# Side-chain swaps in a minibinder for a DUF985 protein

The target was a DUF985 domain-containing protein from Actinomycetes, possibly one domain of a longer chain.

Target sequence: MASESPAVPETARILDLAPHPEGGWYRQTWRSDTTVHPAGYPGERAAATAIYFLLCPGERSRWHVVRSAELWLWHAGGPLVLQLGGDGDQPSAEPDTVVLGSDLAAGQRPQAVVPPGTWQSARPLNDSEVLVSCVVSPGFDFADFRLLDDPSFD

Starting 63-residue minibinder: QYSRAQLEFMAKWMALLILHEFDRGNDDFSEVYEMLSQFDDEEREEIIKMIEEKLKELLKERQ

Modelled complex:
Amino acid sequence: MASESPAVPETARILDLAPHPEGGWYRQTWRSDTTVHPAGYPGERAAATAIYFLLCPGERSRWHVVRSAELWLWHAGGPLVLQLGGDGDQPSAEPDTVVLGSDLAAGQRPQAVVPPGTWQSARPLNDSEVLVSCVVSPGFDFADFRLLDDPSFD
Amino acid sequence: QYSRAQLEFMAKWMALLILHEFDRGNDDFSEVYEMLSQFDDEEREEIIKMIEEKLKELLKERQ
Repeated sequence: MASESPAVPETARILDLAPHPEGGWYRQTWRSDTTVHPAGYPGERAAATAIYFLLCPGERSRWHVVRSAELWLWHAGGPLVLQLGGDGDQPSAEPDTVVLGSDLAAGQRPQAVVPPGTWQSARPLNDSEVLVSCVVSPGFDFADFRLLDDPSFD
Repeated sequence: QYSRAQLEFMAKWMALLILHEFDRGNDDFSEVYEMLSQFDDEEREEIIKMIEEKLKELLKERQ
């Protein structure tokens, strides 16, 4: 019997990406050798971490919060819609929107920063996959991550 | 020190990684073992059961 696994997108196969529970495909590409002890954190962190992150059509990065700031860097594919939902207990009903991409004249930008403790979500704008990097500083740790608690995602 | 919701989320994460590595013929689960090292013995026993449940769910979804 052939494998019953979900199809791995070509870009994810080439870059050796794995599925992320928030949605999409990722791989950590860098973890700084410098260690910091930032105030308000439960422990030490790498100074920064970076991942590749891929969203295919129909996929999304679901609403989540990271304690640290997160820089999104667009690389290839179609434009990406990044939504910022504020720093409350839930994402804002009227989130701010940033479009990441290469069409500067249309107002797209190749990078954006999500401030610390800010709800964020993302999706491809159209039927093209989107490849970005995400850099978290101080570096990513699971203790700093929270996904929106919605029974519909169970 | 982790909430139940955090444990369930990490269990889903590890289950997805396990299936991904298994599907591509890889037997290196070092990332999953590293994630498991963050838990005390009681949490680890609980999260392993959650991983098993999530794996079962993911395998059923392939049908």

The site combined a strand and loop around target P21, the nearby Y26, and a short helix and strand bearing F142, F145 and L147. The starting binder met it mainly with the first of its three helices. All structures and binding outcomes here were computed, not measured. Each trial was made on the best design so far, called the reference, and compared with it.

## Trial 1: L16->I/H20->Q

In the binder's first helix, L16 rested on target P21, while H20 hydrogen-bonded to the backbone of target L17 and touched A18 and P19. The predicted effect was negative. No reliable pose emerged; β-branched isoleucine may have fitted the helix poorly, or glutamine may have missed the histidine ring's packing.

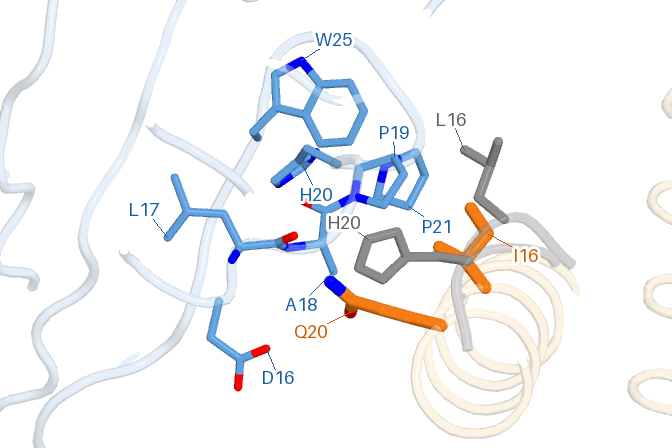
L16->I/H20->Q near target L17, A18, P19 and P21, with old side chains gray, new ones orange and target residues blue. Dashes in these pictures mark polar contacts in a single prediction; the discussion ignores those that don't recur across predictions.

## Trial 2: F9->K/E31->Q

Binder F9 lay against target P21, F145 and L147, and E31, in the second helix, hydrogen-bonded to target Y26. The variant ranked lower, and its placement was uncertain. Lysine's charge plausibly suited that nonpolar patch badly, though the other swap may have contributed.

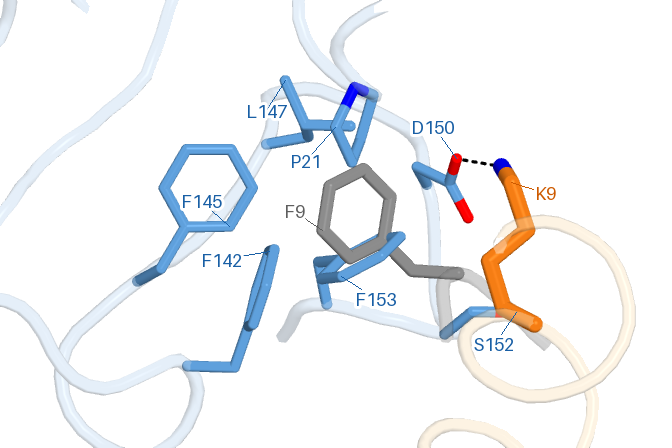
F9->K beside target P21, F145 and L147.

## Trial 3: L16->F/H20->D/D23->N

Binder L16 and H20 contacted the target's L17-to-P21 stretch, and binder D23 touched target S5. The combination was computed to be unfavorable. Without a dependable pose the cause stayed open, but aspartate at position 20 might have been repelled by target D16.

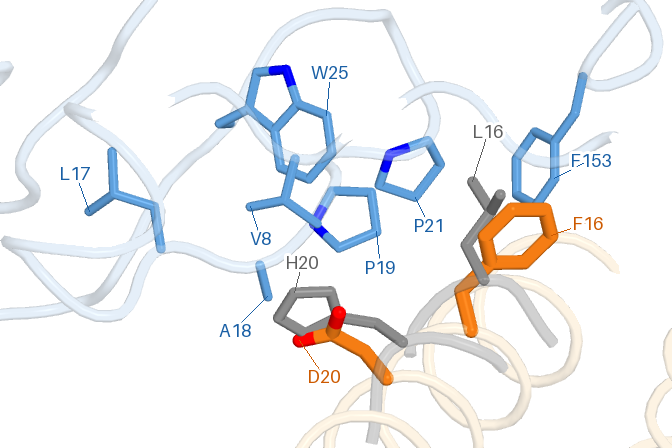
L16->F/H20->D near target L17, A18, P19 and P21.

## Trial 4: E31->F/Q38->F

Both swaps fell in the second helix, where binder E31 bonded to target Y26 and Q38 grazed target F142. The design ranked lower, with no trustworthy pose. Phenylalanine cannot replace glutamate's hydrogen bond, which may have outweighed any added nonpolar surface.

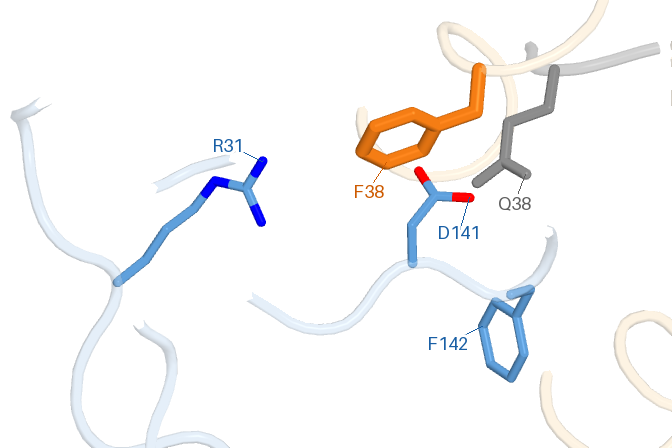
Q38->F near target R31, D141 and F142.

## Trial 5: W13->V/L16->F/E31->F

Binder W13 packed against target H20, P21, Y26 and F142. It shared hydrogen bonding to target Y26 with binder E31, while binder L16 touched target P21. The predicted effect was strongly negative, and no clear pose formed. The other two swaps had appeared in milder setbacks, suggesting that shrinking the central tryptophan added much of the cost.

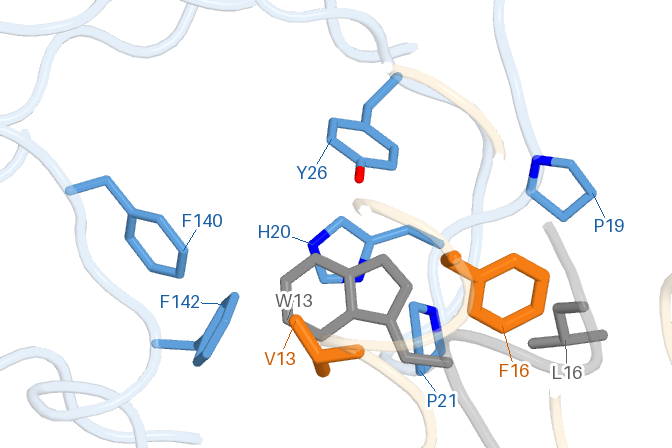
W13->V/L16->F beside target H20, P21, Y26 and F142.

## Trial 6: F9->I/H20->M

Binder F9 covered target P21, F145 and L147, and binder H20 bonded to the target backbone at L17. This pair was computed to be unfavorable. The pose was unresolved, but isoleucine lacks a flat ring and methionine is a poor hydrogen-bond partner, so either loss could have mattered.

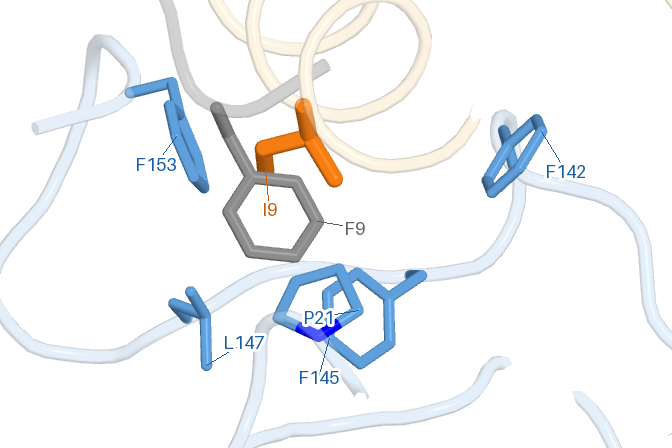
F9->I beside target P21, F145 and L147.

## Trial 7: Y2->H/M10->I

Binder Y2, in the opening loop, and M10, in the first helix, both leaned on target F142. The predicted effect was positive, and the variant became the reference.

In a shifted pose, H2 hydrogen-bonded to the backbone of target F142 while I10 kept the packing. Binder E34 gained a salt bridge to target R31, and binder H20 and Q38 gained packing against target L17 and D141, respectively. The added polar contacts may explain the gain, which belonged to the swaps jointly.

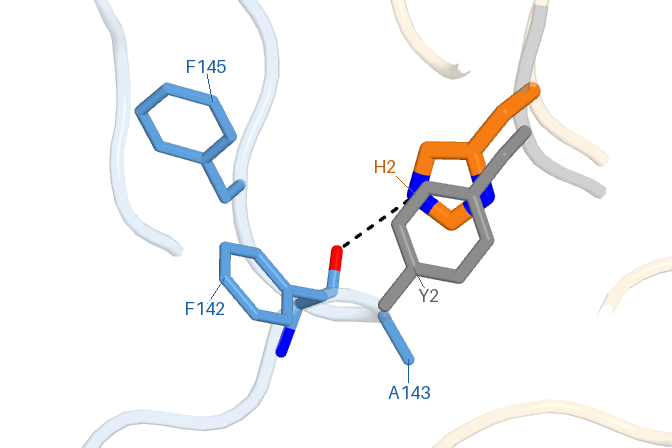
Y2->H near target F142, A143 and F145, with the models superimposed.

## Trial 8: I10->K/M35->Q

Binder I10 and M35 met target F142 from the first and second helices. The variant ranked far lower and could not be placed reliably. Both swaps put polar groups where nonpolar ones had covered the phenyl ring, a likely source of the loss.

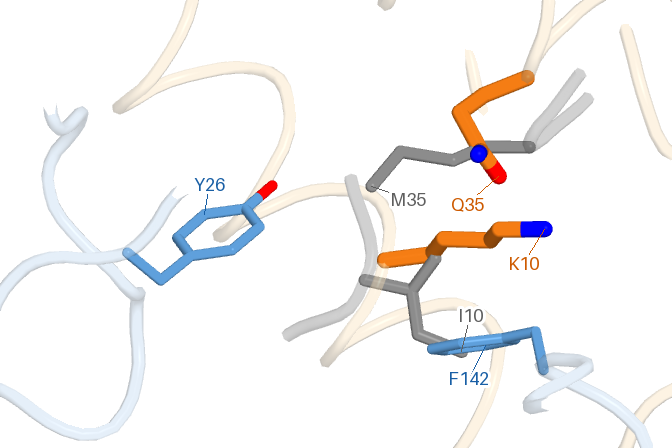
I10->K/M35->Q near target Y26 and F142.

## Trial 9: L16->Y/E61->N

Binder L16 sat against target P19 and P21; E61, in the third helix, had no consistent partner. The change was computed to be unfavorable. As the pose moved, Y16 met target F153 instead, N61 stayed unengaged, and binder H20 lost its packing on target L17. The larger ring perhaps fitted poorly beside the prolines.

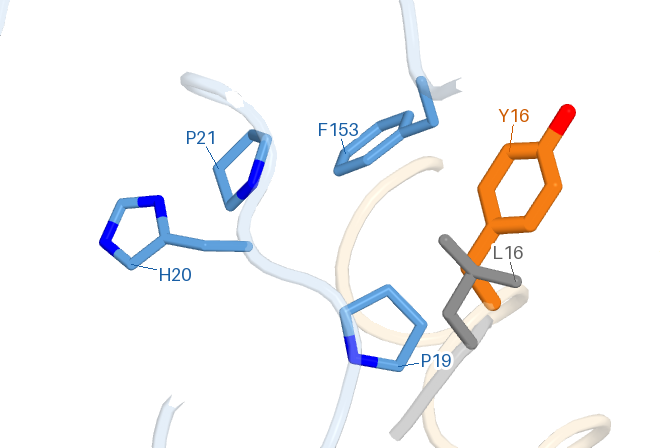
L16->Y near target P19, P21 and F153.

## Trial 10: H2->L/F9->Q/M35->F

Binder H2 bonded to the backbone of target F142, and M35 touched that residue. Binder F9 contacted target P21, E22, F145 and L147. The predicted effect was strongly negative, leaving no credible pose. Losing the ring at position 9 was again a suspect, alongside the missing hydrogen bond and the extra bulk at 35.

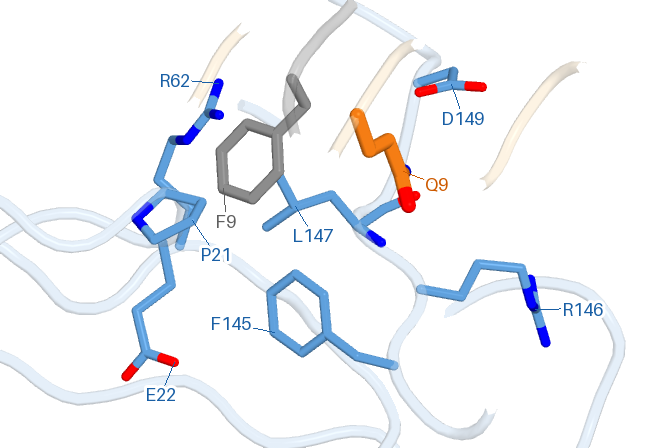
F9->Q beside target P21, E22, F145 and L147.

## Trial 11: Q6->E/F9->Y/R24->K

Along the binder's first helix, Q6 brushed target R146 and L147, F9 occupied the patch beside target P21, and R24 formed a salt bridge with target D16. The design ranked higher, and all three swaps were carried forward.

E6 packed against target R146 and L147 and bonded to the L147 backbone. Y9 kept the ring's contacts and added target H20, while K24 preserved the salt bridge. Binder H2 gained a hydrogen bond to target R146, and binder H20 traded packing on target L17 for a bond to D16. Adding polar contacts while keeping the ring probably helped.

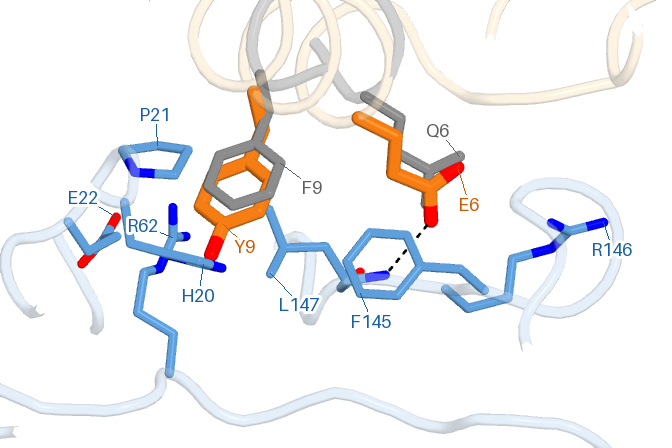
Q6->E/F9->Y near target H20, P21, R146 and L147.

## Trial 12: S3->T/S37->G

Binder S3, in the opening loop, only skimmed target D149, and S37, in the second helix, made no lasting contact. The predicted effect was neutral, so the reference stayed. Neither new residue engaged the target steadily, and binder H2 lost its bond to target R146, suggesting that this bond contributed little.

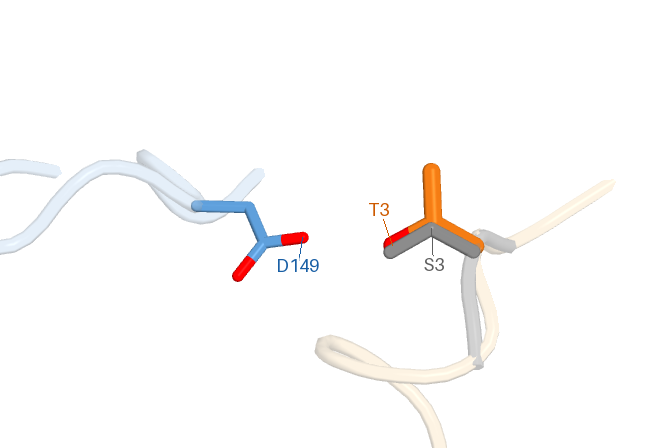
S3->T near target D149.

## Trial 13: I10->S/K12->L/E31->R

Binder I10 packed against target F142 and F145, K12 touched target P21 and bonded to its backbone, and E31 lightly contacted target Y26 and Q28. The set was computed to be highly unfavorable. No convincing pose remained. A small polar residue at position 10 may have uncovered the phenylalanines, but the lost lysine bond and the charge reversal were also candidates.

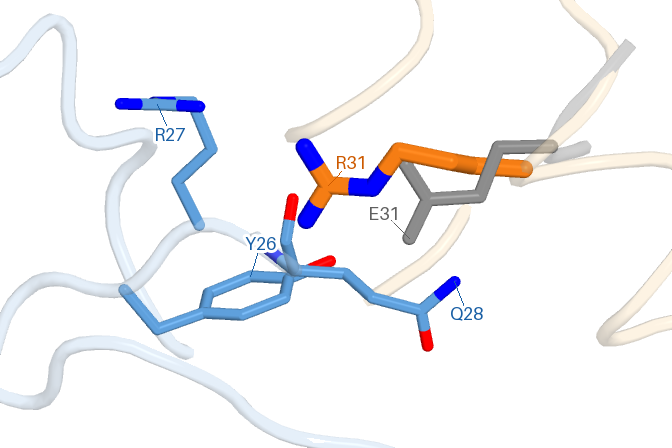
E31->R near target Y26, R27 and Q28, with the models superimposed.

## Trial 14: E6->L/E34->Q

Binder E6 contacted target R146 and bonded to the L147 backbone, while binder E34 was salt-bridged to target R31. The pair was computed to be favorable and gave the new reference.

The pose shifted, with L6 against target L147, D149 and F153. Q34 packed against target D141 and F142 and bonded to the F142 backbone. Binder S3 gained hydrogen bonds to target D149, and binder Y9 gained one to the target's P21 backbone while leaving target H20. Binder H2 lost both its bonds. Leucine plausibly suited the nonpolar neighbors, and a neutral amide could approach the acidic target D141 more easily than glutamate.

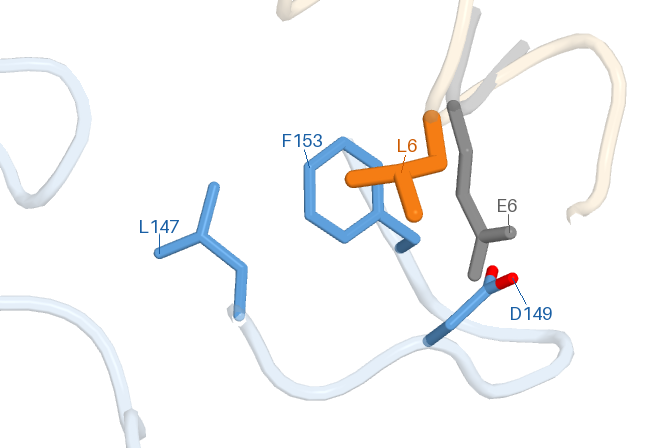
E6->L beside target L147, D149 and F153, with the models superimposed.

## Trial 15: H2->Y/H20->D/Q34->H

Binder H2 now just grazed target D149, binder H20 rested on target A18, and Q34 contacted target D141 and F142. This variant ranked far lower, without a well-defined pose. Histidine may have been unable to reproduce glutamine's backbone bond, although aspartate at position 20 had also featured in an earlier decline.

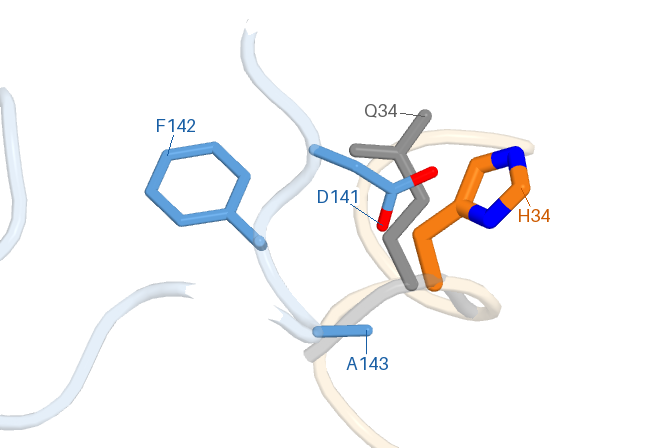
Q34->H near target D141, F142 and A143, with the models superimposed.

## Trial 16: L6->E/L17->V

Binder L6 lay against target L147, D149 and F153, and binder L17 made slight contact with target A18 and Y26. The predicted effect was negative.

The pose shifted again. E6 returned to target R146 and the L147 backbone, V17 touched target Y26, and binder H2 regained its bond to the target's F142 backbone. Binder Y9 picked up target H20 and E22 but lost its bond to P21, and binder S3 released target D149. This partial reversal supported a role for leucine at position 6, though the valine swap prevented a clean comparison.

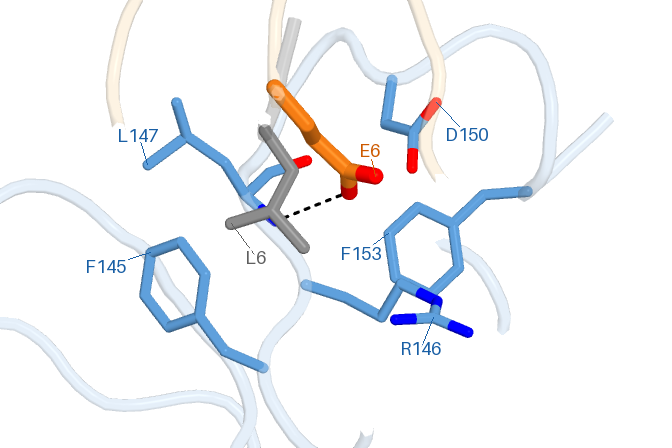
L6->E near target R146, L147 and F153, with the models superimposed.

## What the predictions favor for this target

The best design came from trial 14 and carried Y2->H/Q6->L/F9->Y/M10->I/R24->K/E34->Q. It ranked far higher than the start, with a confidently predicted interface.

Final sequence: QHSRALLEYIAKWMALLILHEFDKGNDDFSEVYQMLSQFDDEEREEIIKMIEEKLKELLKERQ

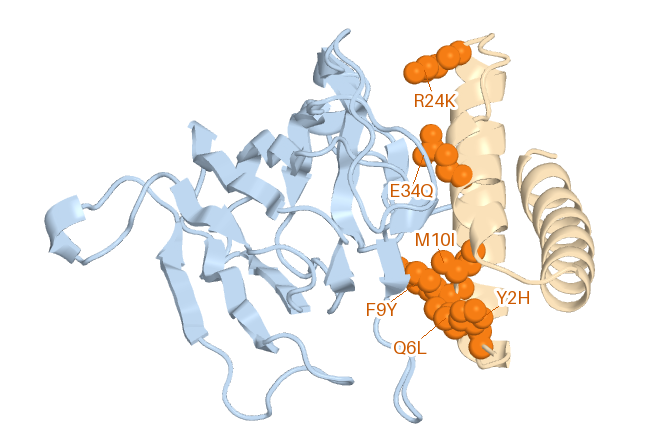
The final complex, with the target pale blue, the binder pale orange and side chains that differ from the start as orange spheres.

The predictions favored an aromatic and nonpolar center. Binder W13 spanned target P19, H20, P21 and F142, while binder Y9 contacted target P21, L147 and F153 and hydrogen-bonded to the P21 backbone and R62. Leucine at binder position 6 covered target L147 and F153, and methionine at 35 met target P21, F142 and F145.

Polar side chains secured the rim. Binder S3 bonded to target D149, K24 paired with target D16, and E31 bonded to target Y26. Binder Q34 and Q38 both bonded to the target backbone at F142, with Q38 also reaching F145.

Changes to avoid, by these predictions, were removing the rings at binder positions 9 and 13, making 10 or 35 polar, and replacing L16, H20 or E31. Every trial changed several residues, so these preferences were inferred from combinations.